Client: This site on Protein Syd from Aeromonas hydrophila subsp. hydrophila mixes greasy leucines and methionines with charged side chains. How does a binder cover the greasy parts without stranding polar groups away from water?

The target sequence is: MSDQVLSALEHFFLRWQRDGEARRGLPLCEWEADWRSPCELDEPKEGRVAWRPHRRAEPADFTAMNEALELTLHPAAQALFGGWFSRPVPCLYKGLRLEFVLPWNEADLDLLKENLIGHLLMLRKLKRSPSLFIATTRNEMTLVSLDNESGQVWLEWLDSGRRLVLAPSLPAFLERLETLPQ

The starting minibinder, 91 residues long, is: GKDAREAIQEIKAFLIRVRAGKPRNKENYAKILIPQAIHFIRRFESGPEFEALIERLREKLKNVSDSDEFLDELIDLIDEILEEIEKADAQ

This is the structural model for those sequences.
Amino acid sequence: MSDQVLSALEHFFLRWQRDGEARRGLPLCEWEADWRSPCELDEPKEGRVAWRPHRRAEPADFTAMNEALELTLHPAAQALFGGWFSRPVPCLYKGLRLEFVLPWNEADLDLLKENLIGHLLMLRKLKRSPSLFIATTRNEMTLVSLDNESGQVWLEWLDSGRRLVLAPSLPAFLERLETLPQ
Amino acid sequence: GKDAREAIQEIKAFLIRVRAGKPRNKENYAKILIPQAIHFIRRFESGPEFEALIERLREKLKNVSDSDEFLDELIDLIDEILEEIEKADAQ
Repeated sequence: MSDQVLSALEHFFLRWQRDGEARRGLPLCEWEADWRSPCELDEPKEGRVAWRPHRRAEPADFTAMNEALELTLHPAAQALFGGWFSRPVPCLYKGLRLEFVLPWNEADLDLLKENLIGHLLMLRKLKRSPSLFIATTRNEMTLVSLDNESGQVWLEWLDSGRRLVLAPSLPAFLERLETLPQ
Repeated sequence: GKDAREAIQEIKAFLIRVRAGKPRNKENYAKILIPQAIHFIRRFESGPEFEALIERLREKLKNVSDSDEFLDELIDLIDEILEEIEKADAQ
């Protein structure tokens, strides 16, 4: 499961990098001296730095989070959130535009973990089965989420609680991702 | 109610930590948290004052940014929501 997630995401990022770099060169983002990332490739120039998605050498550890929640995060989610650093990368799944919620650096991962914990605790308060947000969409009230029990990928409406299956697994979802037309 | 108050207070606490932490992906946090706030308000509160606050949250969601100013304004709006919940609970 985790190898499949990491491999599928790496394959997508390589396509995204190849397509984007051929058209426009390396992507740029604002540089912050006190908010650095392994994604940064060179010295900043005029307040901006070139970057690429960065696969972590050591996957992040979720043991403490799992213990605090008394819930083990699905292995696919641990692979996704703990395997990569990135800026938002817009992409398409069967025409649905989305951006993955990935951390920029270690401190950002800590914030993401706090956000995931808060989300899961709120779902418990609402008596809903646990889901993990993994991407935002262009619709203000929908998220792409992972069912923590089955590993299915859902389109989830936060206002109504409606959940629609997009894919049977995160690897299957990731394998179908397309770069945006340019 | 108590459930809405607690949920909105947790959202506020997290936004303050995001504001302090300088993340580059601030808009993704807002894109997750604002719909959560709307969901809790709609589930546990009612009345025209809450509908007006929800519409202001929807406008913030349409105009998300990575700026500290955006987060400050969002936190101020969350405080207004908490004040309104407090008034409703007192009745």

Consultant: We can compare each variant with the running best, initially that starting design. All structures and binding effects here come from computational prediction, not laboratory measurement.

Client: What's the likely effect of F14→T with R17→L, in the binder's first helix?

Consultant: Likely a large loss in binding. Binder F14 rests against target L111, E114 and N115, while R17 forms a salt bridge to that same glutamate. The variant has no reliable predicted placement, so its contacts are unknown. Losing both an aromatic surface and a charge pair is a plausible cause, but I can't divide the blame.

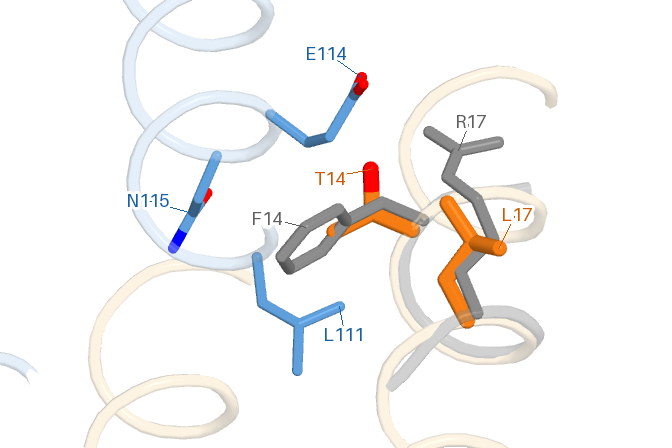
Binder mutations F14→T and R17→L near target L111, E114 and N115, with old side chains gray, new ones orange and target residues blue. Dashes in these pictures mark polar contacts in a single prediction; the text goes by what most predictions agree on, which may be fewer bonds.

Client: True or false: with Y29→T and L61→K, the binder no longer binds as well as the running best.

Consultant: True, it is predicted to bind far less well. In the binder's second helix, Y29 hydrogen-bonds to the side chain and backbone of target D108 and lies against L111 and N115. Binder L61, in the third helix, touches target E140. The variant cannot be placed with confidence, and either mutation could be responsible.

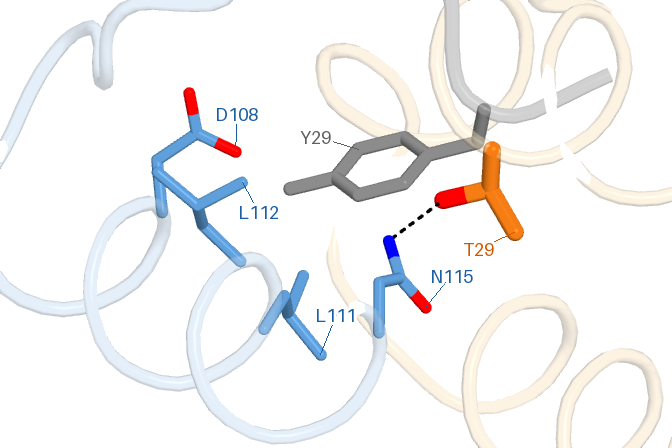
Binder Y29→T with target D108, L111, L112 and N115.

Client: Hypothetically, would E6→K make this binder worse or better?

Consultant: Neither, by the prediction. Binder E6, in the first helix, forms a salt bridge with target K125, which the new lysine only grazes. Binder D3 gains a backbone hydrogen bond to K125, perhaps compensating. The starting design remains the running best.

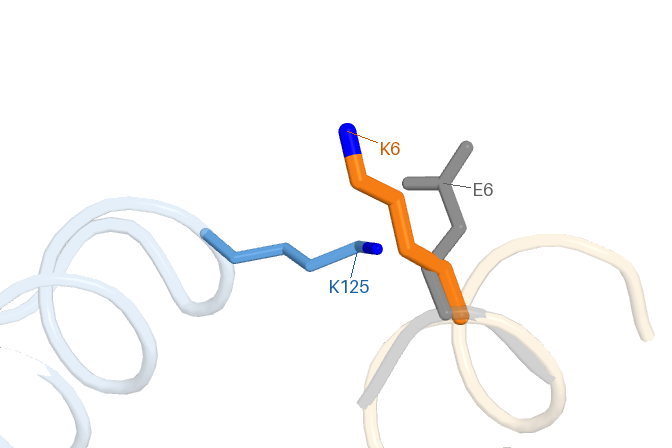
Binder E6→K beside target K125.

Client: Does Q36→S reduce the binder's affinity?

Consultant: Yes, it reduces the predicted affinity. From the binder's second helix, Q36 hydrogen-bonds to target H119 and leans on M122. Serine scarcely reaches either. It is still polar, so the likely problem is length: glutamine carries its bonding group farther from the backbone.

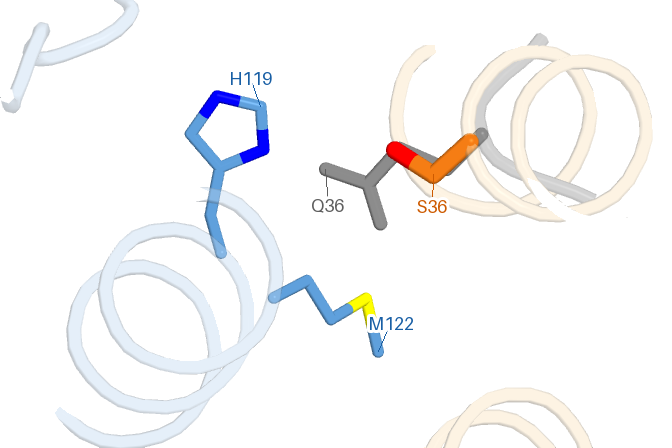
Binder Q36→S facing target H119 and M122.

Client: What's the likely effect of R17→N together with N28→A?

Consultant: Likely a loss in binding. Binder position 17 trades its salt bridge to target E114 for a hydrogen bond. Binder N28, in the second helix, only brushes target P88, E99, F100 and T136, and alanine brushes just T136. The missing charge is a reasonable suspect, though this pairing doesn't isolate it.

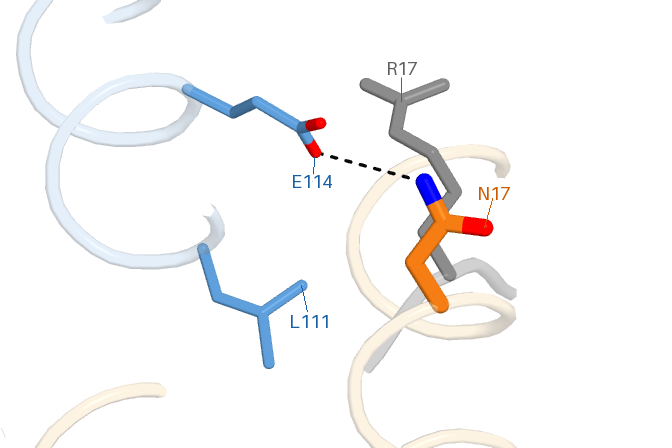
Binder R17→N near target L111 and E114.

Client: True or false: with Y29→M alone, the binder falls behind the running best.

Consultant: True, it is expected to bind less well. Methionine keeps contact with target N115 but loses L111 and both hydrogen bonds to D108, and the binder shifts on the target. A flexible, greasy chain apparently cannot replace a rigid ring tipped with a hydroxyl.

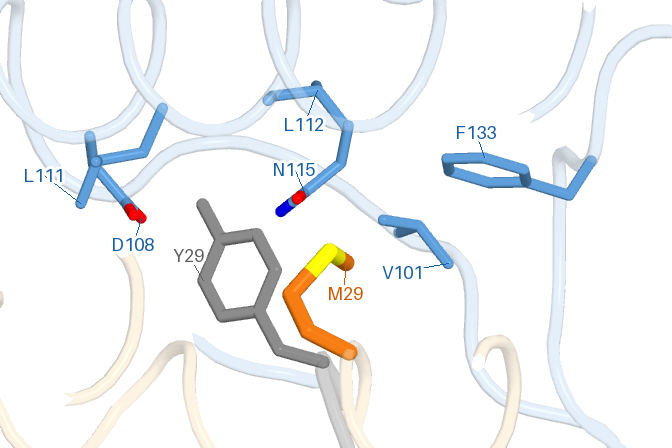
Binder Y29→M among target V101, D108, L111, L112, N115 and F133.

Client: Would P35→M with H39→A make binding worse or better?

Consultant: Far better, in the prediction, and this becomes the running best. Both positions lie in the binder's second helix. Proline touches target M141 and L158, and methionine keeps those while reaching L143 too. Histidine contacts target L126, L158 and D159, hydrogen-bonding to the backbone of the last two, whereas alanine only skims L126 and L158. Elsewhere, binder N28 gains hydrogen bonds to target E99 and T136.

Methionine may fill the hydrophobic patch more fully, removing proline may steady the helix, and alanine may let it settle differently. Neither mutation can take the credit alone.

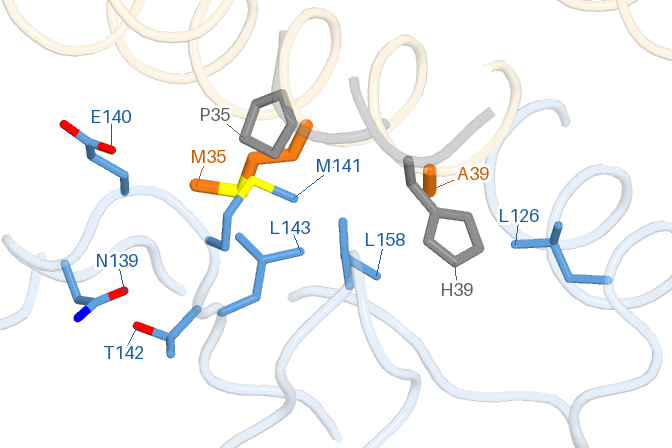
Binder P35→M and H39→A with target residues including L126, M141, L143 and L158.

Client: On that background, does Y29→S reduce affinity?

Consultant: Yes, the computed affinity falls. Here binder Y29 nestles against target V101, L111 and L112, hydrogen-bonding to D108 and the backbone of L112. Serine makes no lasting contact. A hydroxyl seems of little use without the ring that carries it across the gap.

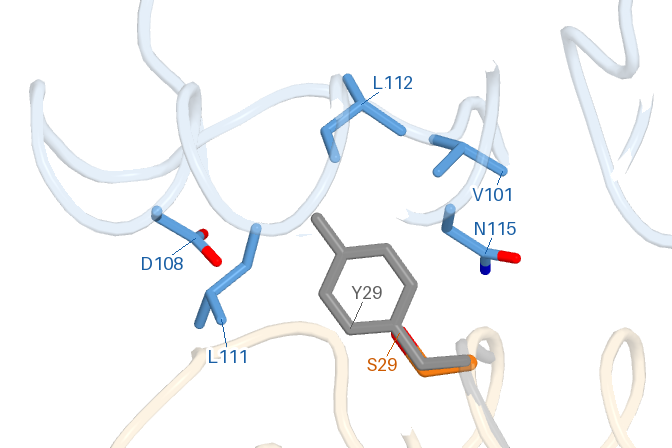
Binder Y29→S with target V101, D108, L111, L112 and N115.

Client: What should I expect from K22→T plus N28→S?

Consultant: Likely weaker binding. In the loop after the binder's first helix, K22 forms salt bridges with target E32 and D34 and a backbone hydrogen bond with W35. Threonine merely rests against W35. Serine at binder position 28 loses the hydrogen bonds to target E99 and T136 and just grazes P88. Both shorter side chains give up polar contacts, so either could explain the loss.

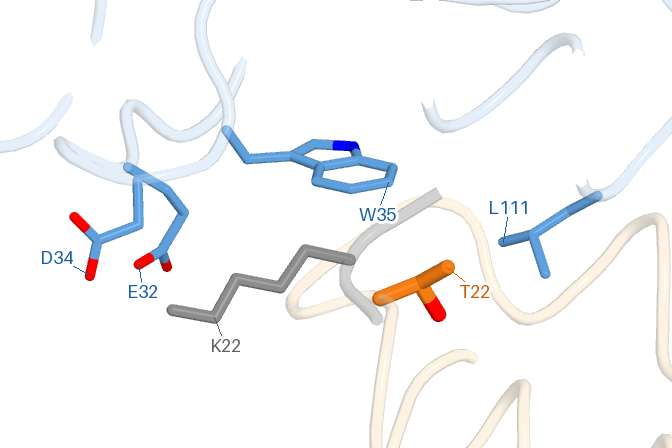
Binder K22→T near target E32, D34, W35 and L111.

Client: True or false: with A7→G, the binder no longer matches the running best.

Consultant: False; it is predicted to bind slightly better, so the mutation carries forward. Binder A7, in the first helix, has no stable target contact, and glycine hardly meets target K125. Binder D3 gains packing against that lysine, but the contacts don't really explain this small gain.

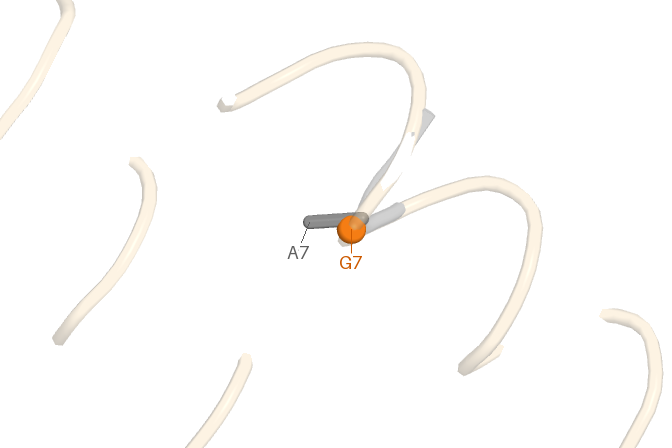
Binder A7→G, with no target residue close enough to be drawn.

Client: Hypothetically, would R58→I make the binder worse or better?

Consultant: Neither better nor worse, as modelled, so arginine stays. In the running best, R58 reaches from the third helix to form a salt bridge with target D159. Isoleucine loses that and makes only glancing contact with target E140. The bridge may be worth little, as is common where water competes for both charges.

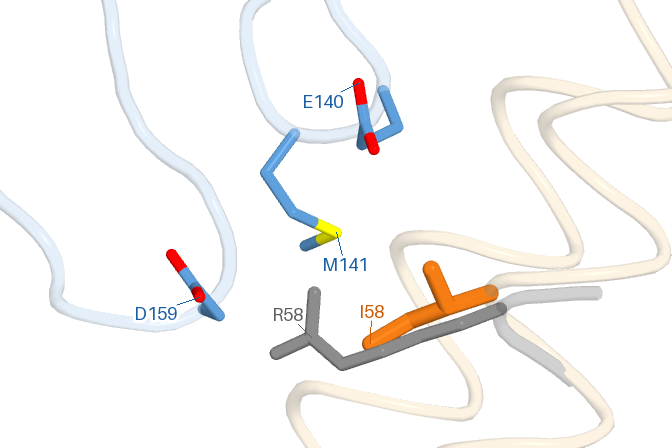
Binder R58→I near target E140, M141 and D159.

Client: Does R24→P reduce affinity for the target?

Consultant: No, it slightly raises the predicted affinity and joins the running best. In the binder's loop, R24 hydrogen-bonds to the backbone of target E30 but puts its positive charge near target R87. Proline drops both features while preserving packing against target R87 and W104. Binder N25 and Y29 gain hydrogen bonds to target D108, although binder K22 loses its bridge to target D34. Relief of repulsion may narrowly outweigh the losses.

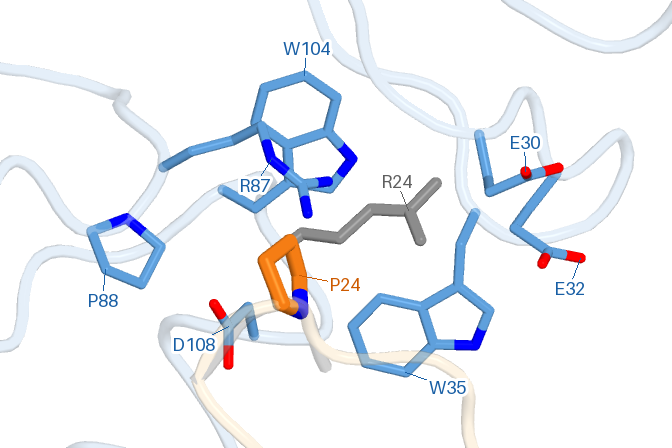
Binder R24→P with target residues including E30, R87, W104 and D108.

Client: What's the likely effect of then making P24→Q?

Consultant: Likely no real change, so proline stays. Glutamine also lies against target R87 and W104 and adds a hydrogen bond to R87, while binder R17 and P23 lose some packing. Two very different neutral residues fare alike, which suggests that shedding the positive charge matters more than proline's rigidity.

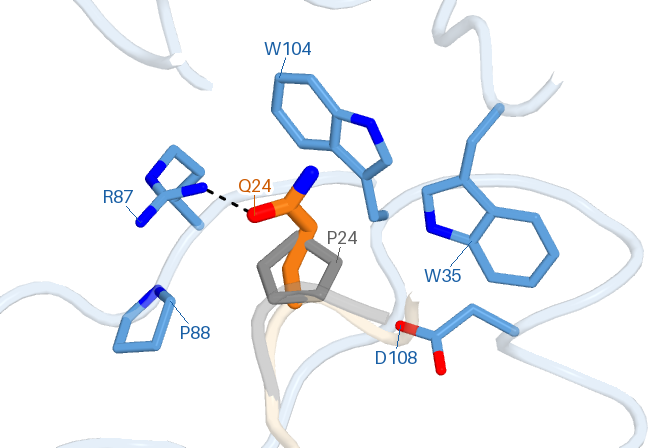
Binder P24→Q with target W35, R87, P88, W104 and D108.

Client: True or false: with N25→W, the binder holds the target less well than the running best does.

Consultant: True, modelled binding is weaker. From the binder's loop, N25 touches target V101 and hydrogen-bonds to D108 and the backbone of L102. Tryptophan finds no consistent contact. Its bulky ring probably cannot fit where the small amide does, and it cannot reproduce that bonding pattern.

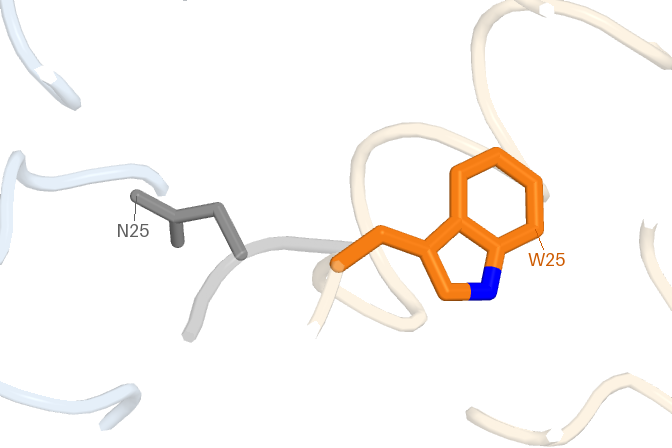
Binder N25→W, with the old binder laid onto the new pose and no target residue close enough to be drawn.

Client: Would K62→R make this binder worse or better?

Consultant: Neither, according to the prediction, so lysine stays. Binder K62, in the third helix, rests against target E140, and arginine turns that into a salt bridge. Meanwhile binder K22 loses its bridge to target E32, so the changes may cancel.

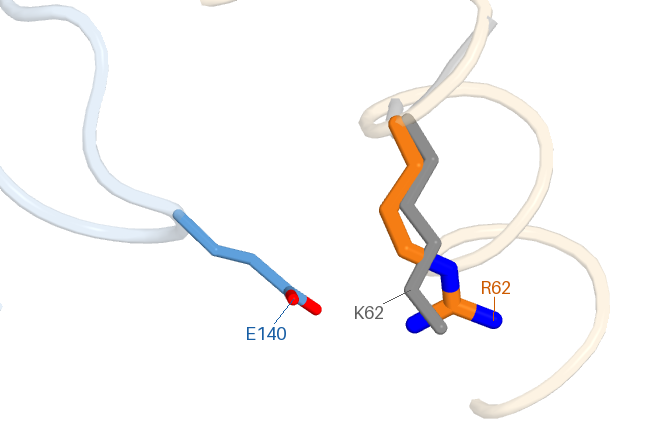
Binder K62→R beside target E140.

Client: Which design comes out best overall?

Consultant: The one carrying A7→G, R24→P, P35→M and H39→A. It is predicted to bind far better than the start, with a confidently modelled interface.

Its sequence is: GKDAREGIQEIKAFLIRVRAGKPPNKENYAKILIMQAIAFIRRFESGPEFEALIERLREKLKNVSDSDEFLDELIDLIDEILEEIEKADAQ

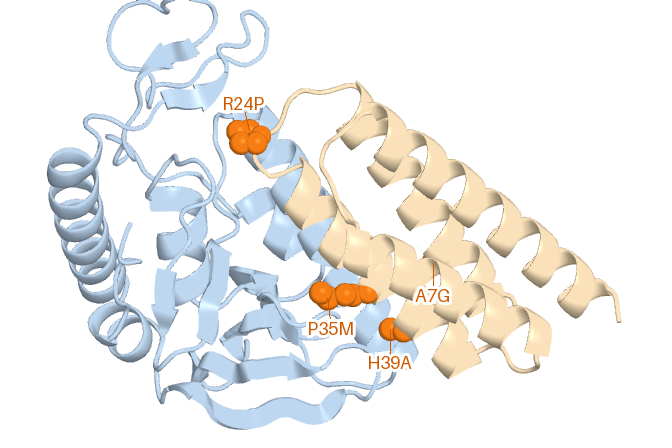
The whole final complex, with the target pale blue, the binder pale orange and side chains that differ from the start as orange spheres.

Client: So what does this target want from a binder?

Consultant: The predictions favor a second helix that combines packing with well-placed hydrogen bonds. That means tyrosine at binder position 29 for target D108, L111 and L112, and glutamine at binder position 36 to reach target H119 and M122. They also favor binder M35 and A39 as a pair, beside the hydrophobic patch of target M141, L143 and L158.

In the binder's loop, they favor a small amide at position 25 and a neutral residue at 24, next to target R87. Binder F14, R17, K22 and N28 look worth keeping for their aromatic packing, positive charges and hydrogen bonds, though that evidence comes only from paired mutations. Binder positions 6, 58 and 62 appear more tolerant, and a salt bridge gained or lost there changes little.

For predicted binding, avoid shortening the binder's Q36, replacing its Y29 with a small or merely greasy residue, crowding its position 25, or placing a positive charge against target R87.